Q: The target is phosphoribosyl-AMP cyclohydrolase from Lacticaseibacillus paracasei, possibly just one domain: MITLDWEKANGLITTVVQDATTKQVLMVAYMNQESLAKTMATGETWFWSRSRKTLWHKGATSGNIQMVKTIAVDCDADTLLVTVDPAGPACHTGHISCFYRHYPEGKDLT

The starting design is a 79-residue minibinder: SKESEEYQEKVYKLLEKNPKNADKIVKRMIRDLQKKEKEAEEKGDEKAAKKYSQRKIDTIFAAYQYFAARGEYKFNFLQ

Folding the sequences together gives this model.
Amino acid sequence: MITLDWEKANGLITTVVQDATTKQVLMVAYMNQESLAKTMATGETWFWSRSRKTLWHKGATSGNIQMVKTIAVDCDADTLLVTVDPAGPACHTGHISCFYRHYPEGKDLT
Amino acid sequence: SKESEEYQEKVYKLLEKNPKNADKIVKRMIRDLQKKEKEAEEKGDEKAAKKYSQRKIDTIFAAYQYFAARGEYKFNFLQ
């Protein structure tokens, strides 16, 4: 059984969210122990909002729920890869993925 | 922590000894801990509220490990 390195992560594990079917990276967010526990218990992604300092149930208002398929951990046990079946766009802008702009010009990716 | 790991092991072993009722046991444990957490919050007992919150988290982690080890991968203990 793998133990997550909460101490190295300062209580917030980086979480990469990937579409289980298309393999597109949808977003990156953070989980503390409570949000990870809720994610496992409900099968829907829950994050910790650093700006709001509260739990965040992804899609609770918009309906864009992310149904969990698998959870993988990186070699350092401080980052998660969560594959999901998304009910809708991951980004509040309406884009499927939050990674839709070129750096540094900001033009949308095709 | 050592305390959380010991509690998780206790929960895991409880589920091992009660495989037919493991799902029901987990749901009941979580529901009871949620109630105790709420009661502690209403009384202003922050120490007790944090204890019950951590026990709830530990129960969920132990249950996840139990079902995953048996190929019964479940993400829906709160329903």

How does it sit?

A: Its third helix lies against a target helix, with binder I57, I60, F61 and Y64 covering a stretch from target Q33 to A41. The binder's tail loop makes backbone hydrogen bonds to target A41. All structures and outcomes here are computed, not measured.

Q: Call the best design so far the template. Binder F75, in the loop, touches target M40, G43, V68 and I71. Does F75->G strengthen the hold?

A: Yes, predicted binding is far stronger, and this becomes the template. G75 makes a backbone hydrogen bond to target G43, and binder Y64 reaches target I71. Removing the ring probably lets the loop settle closer.

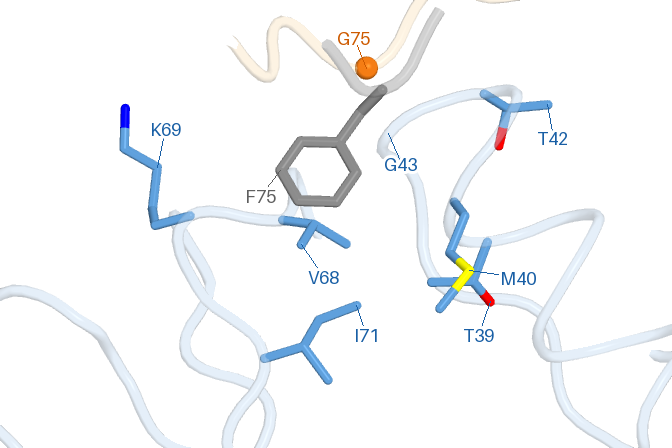
F75->G near target M40, G43 and I71, with the old side chain gray, the new orange and target residues blue. These views use one predicted model apiece and draw its polar contacts as dashes; the text goes by what most predictions agree on, which may be fewer bonds.

Q: Binder K56 has no steady contact, Y64 touches target M40 and I71, and Q65 meets target M1 and I2. Would K56->L + Y64->F + Q65->E improve on the template?

A: No, it is a large predicted setback. No reliable pose emerges, and the three effects cannot be separated.

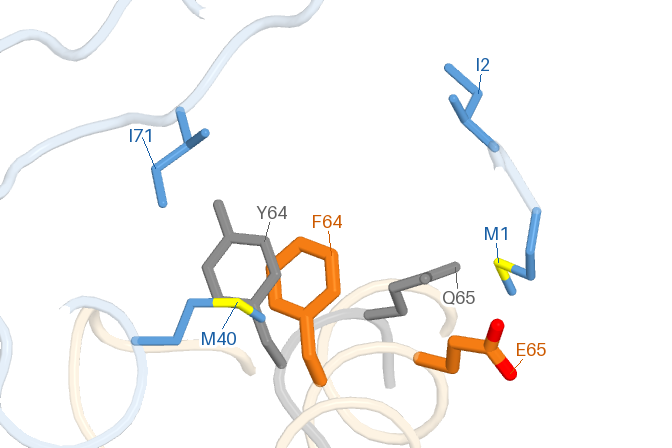
Y64->F + Q65->E beside target M1, I2, M40 and I71.

Q: Binder K13 and S53 lack steady contacts, while Y73 hydrogen-bonds to the backbone of target M40. Does K13->R + S53->K + Y73->W tend to improve or spoil binding?

A: It greatly improves modelled binding, and all three carry forward. K53 forms a salt bridge with target E34, W73 keeps the hydrogen bond and adds target G43 and V68, and R13 has no steady partner. Charge pairing or broader packing could explain the gain.

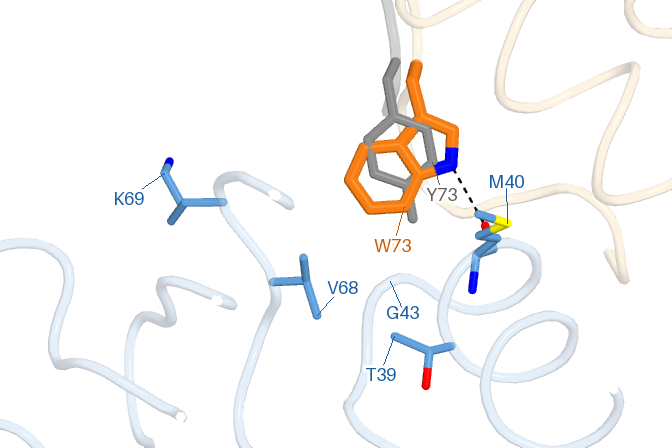
Y73->W beside target M40, G43 and V68.

Q: Binder Q54 hydrogen-bonds to target Q33, Y64 rests on target M40 and I71, and G75 skims target M40 to G43. Does Q54->H + Y64->M + G75->Y strengthen binding?

A: No, predicted binding gets far weaker, with no dependable pose. A ring at binder position 75 may crowd the loop again, though the other replacements could also matter.

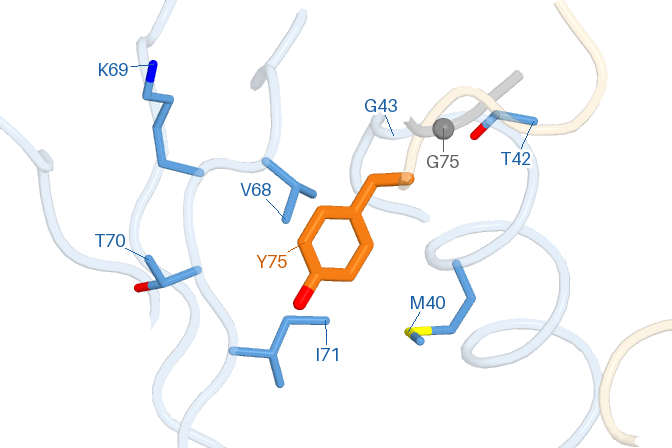
G75->Y near target M40, G43, V68 and I71.

Q: Binder I57 lies against target Q33, E34 and A37. Would I57->F make a better design?

A: Yes, a slight predicted improvement, giving the new template. The ring meets the same residues, perhaps covering them more fully, and binder I60 regains contact with target M40.

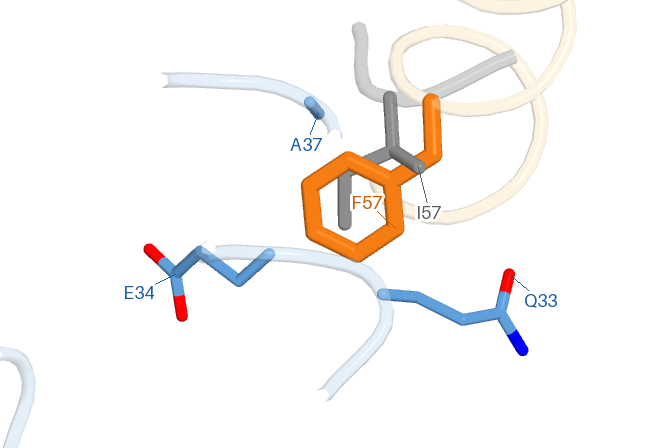
I57->F against target Q33, E34 and A37.

Q: Binder I60 touches target A37, M40 and A41, Q65 meets target M1 and I2, and L78 touches target A41. Does I60->G + Q65->E + L78->W help or spoil binding?

A: It badly spoils predicted binding, leaving no trustworthy pose. Glycine removes a hydrophobic side chain and may loosen the helix, but its share is unknown.

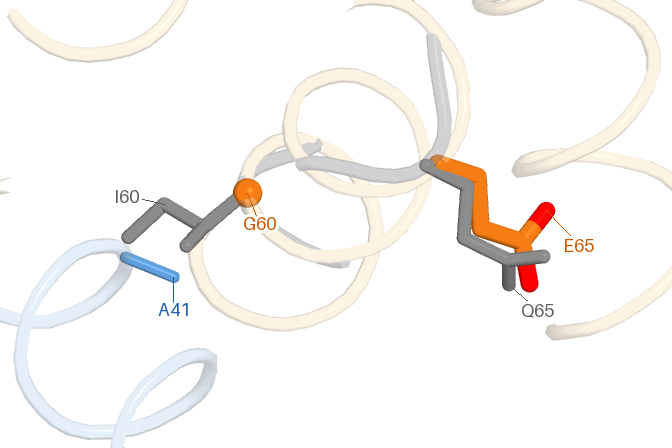
I60->G + Q65->E near target A41, with the old binder laid onto the new pose.

Q: Binder E5, in the first helix, touches target T3. Does E5->Y tighten the hold?

A: No, predicted binding stays roughly level, so E5 remains. Tyrosine keeps that contact and hydrogen-bonds to the backbone of target L4, without evident benefit.

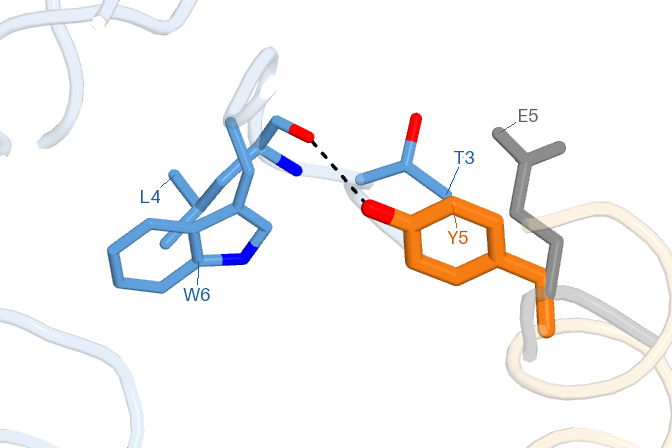
E5->Y beside target T3, L4 and W6.

Q: Binder F61 covers target Q33, L36, A37 and M40. Would F61->S be an improvement?

A: No, it is a lateral change in the predictions, so F61 stays. Serine only grazes target M40, and the contacts do not explain why so much packing is dispensable.

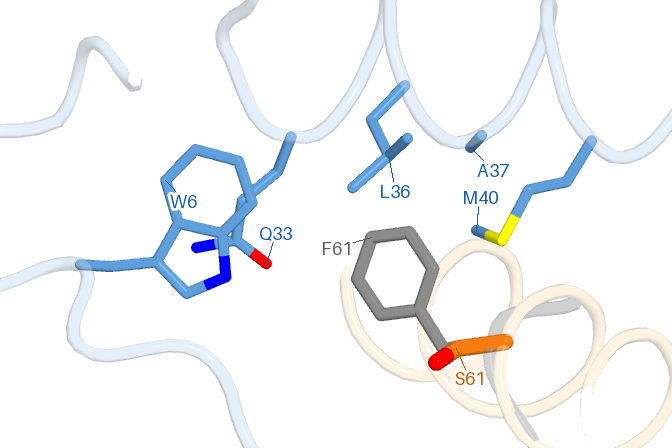
F61->S near target Q33, L36, A37 and M40.

Q: Binder F77 touches target M40 and A41, with a backbone bond to the latter. Does F77->W improve or spoil binding?

A: It slightly spoils computed binding. Those contacts persist and others appear nearby, so the reason is unclear.

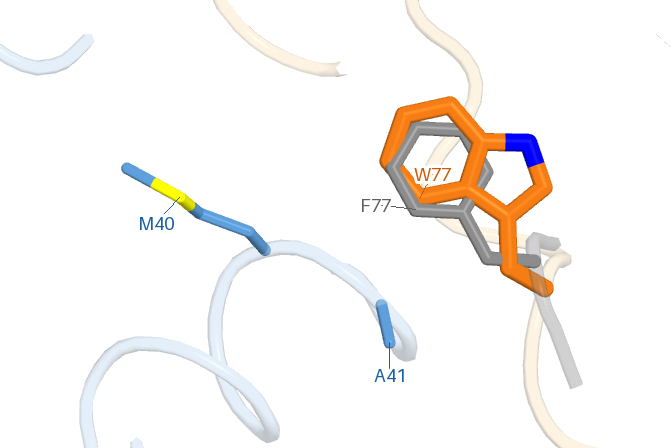
F77->W beside target M40 and A41.

Q: Binder F57 covers target Q33, E34 and A37, while binder Y64 and W73 both rest on target M40. Does F57->I + Y64->W + W73->Y strengthen binding?

A: No, it is predicted to be far weaker, with no reliable pose. Two replacements restore previously tolerated residues, which casts suspicion on bulky W64 without proving it responsible.

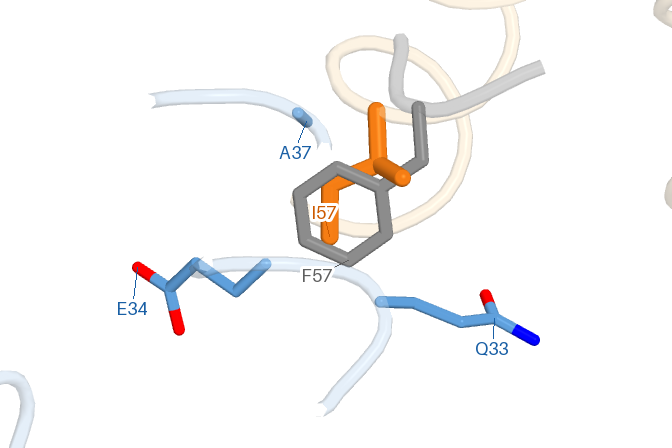
F57->I against target Q33, E34 and A37.

Q: Back at binder E5, against target T3, would E5->N improve the design?

A: No, the predicted change is lateral. Asparagine keeps the contact, suggesting that the negative charge matters little.

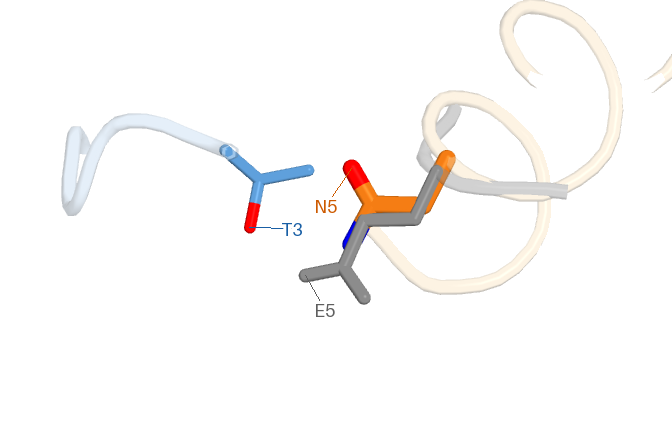
E5->N beside target T3.

Q: Binder A62, in the third helix, just brushes target M1. Does A62->M tend to help or hurt?

A: It greatly hurts predicted binding. Methionine rests on target M1, but binder Q65 loses its bond to target I2, and binder I60 loses target A41. The added bulk may shift the helix.

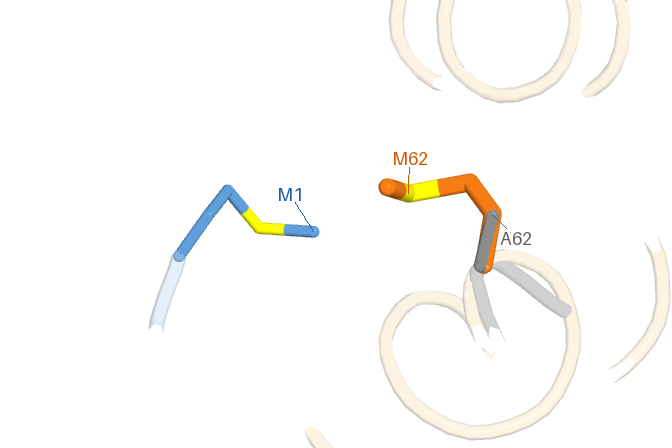
A62->M beside target M1.

Q: Binder W73 touches target M40, G43 and V68. Does W73->Y alone strengthen the hold?

A: No, expected binding stays about the same, so W73 remains. Tyrosine packs less widely but hydrogen-bonds to the backbones of target M40 and G43. This hints that the earlier joint gain owes more to binder K53.

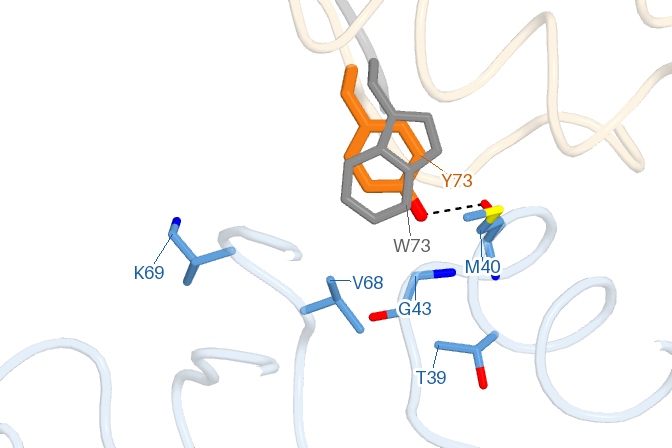
W73->Y near target M40, G43 and V68.

Q: Binder E9 grazes target M1, K56 has no steady partner, and F61 spans target Q33 to M40. Would E9->K + K56->A + F61->I beat the template?

A: No, it is a large computed setback. I61 keeps only target M40, and binder I60 loses that contact. Since serine is tolerated at position 61, losing the ring seems an insufficient explanation; isoleucine's branching or the charge changes may matter.

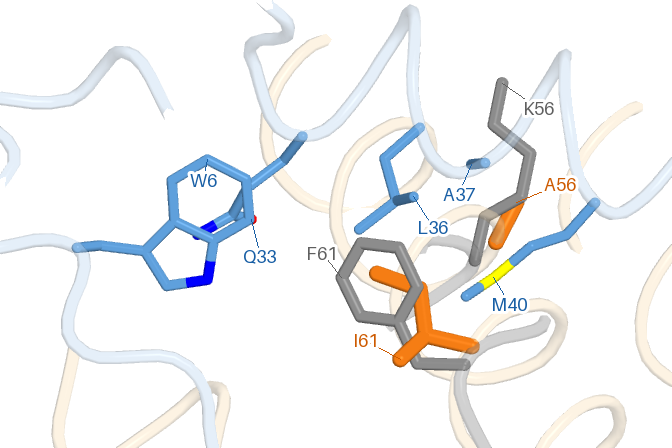
F61->I + K56->A near target Q33, L36, A37 and M40.

Q: Binder E5 touches target T3, F57 covers target Q33, E34 and A37, and G75 skims target M40 to G43. Does E5->R + F57->I + G75->Q improve or spoil binding?

A: It severely spoils modelled binding. R5 and I57 keep the old partners, and Q75 hydrogen-bonds to target T42 and E44, but binder I60 loses target M40 and A41. A side chain at position 75 may pry the surfaces apart, though that is not isolated here.

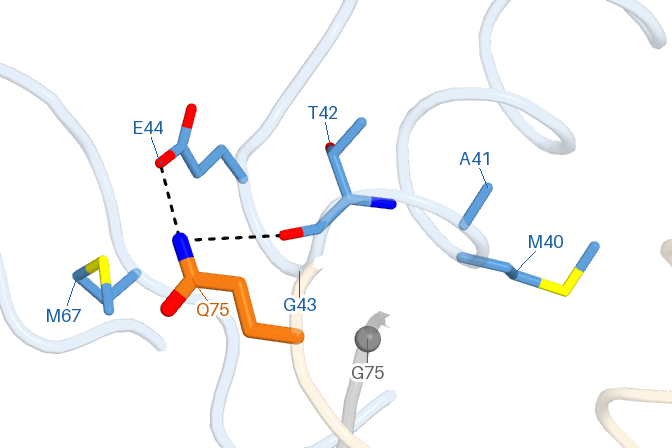
G75->Q beside target T42, E44 and M67.

Q: Binder E9 brushes target M1, Y64 meets target M40 and I71, and F77 meets target M40 and A41. Does E9->F + Y64->Q + F77->S strengthen binding?

A: No, predicted binding is far weaker and the pose uncertain. Stripping two rings from around target M40 is a plausible cause.

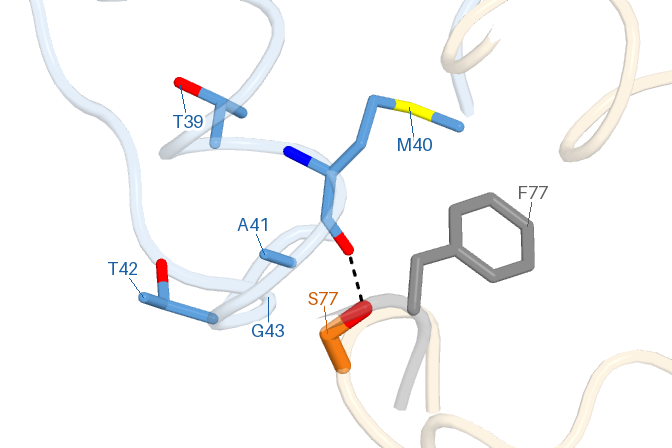
F77->S near target M40 and A41, with the old binder laid onto the new pose.

Q: Binder I60 sits on target A37, M40 and A41. Would I60->V be an improvement?

A: No, a large predicted setback. Valine, one carbon smaller, no longer reaches target A41, and new backbone bonds from binder G75 apparently cannot compensate.

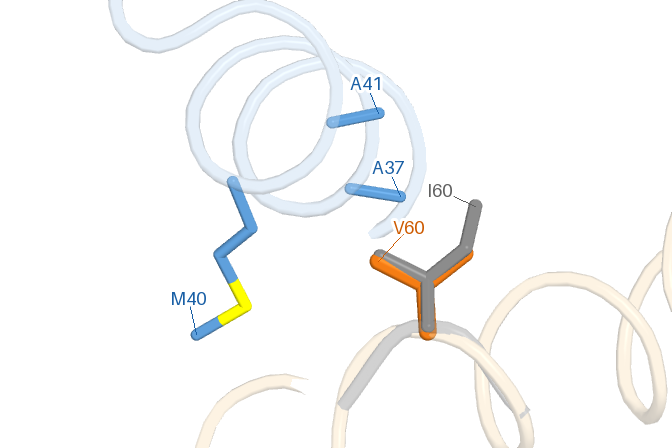
I60->V against target A37, M40 and A41.

Q: Binder Q65 touches target M1 and hydrogen-bonds to the backbone of target I2. Does Q65->W help or spoil binding?

A: It spoils predicted binding. Tryptophan still touches target M1 but loses the hydrogen bond, and binder Y12 loses target M1. Slender, polar glutamine probably fits better.

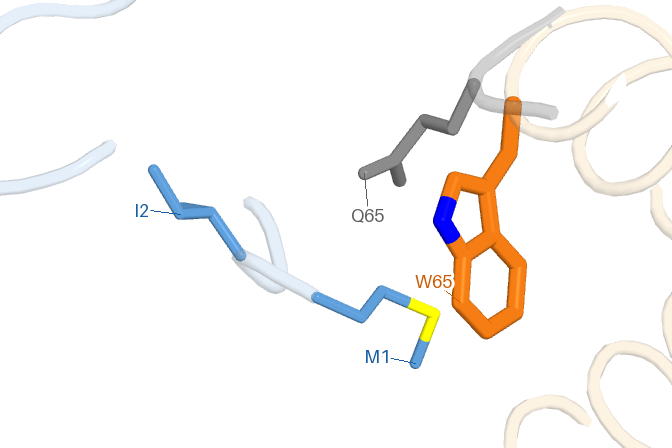
Q65->W beside target M1 and I2.

Q: Which design comes out best?

A: The one carrying K13->R + S53->K + I57->F + Y73->W + F75->G, which has a confidently modelled interface and is predicted to bind far better than the start.

Its sequence is: SKESEEYQEKVYRLLEKNPKNADKIVKRMIRDLQKKEKEAEEKGDEKAAKKYKQRKFDTIFAAYQYFAARGEWKGNFLQ

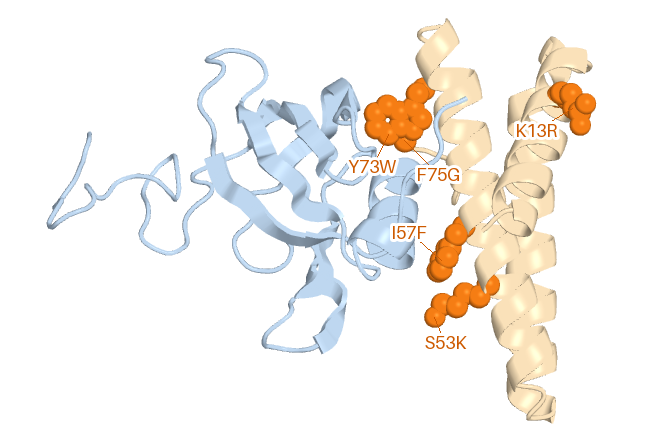
The whole final complex, with the target pale blue, the binder pale orange and side chains that differ from the start as orange spheres.

Q: What does this target want from a binder?

A: The predictions favor snug hydrophobic cover over target A37, M40 and A41. On the binder, that means isoleucine at 60, phenylalanine by a small margin at 57 and 77, tryptophan or tyrosine at 73, and glycine at 75. Binder Y64 looks worth keeping, though it is never replaced alone. At the edges they favor binder Q65 for the target's backbone and probably K53 opposite target E34, while binder positions 5 and 61 tolerate some change. They disfavor bulk at binder positions 62, 65 and 75, shortening I60, and trading central packing for extra hydrogen bonds.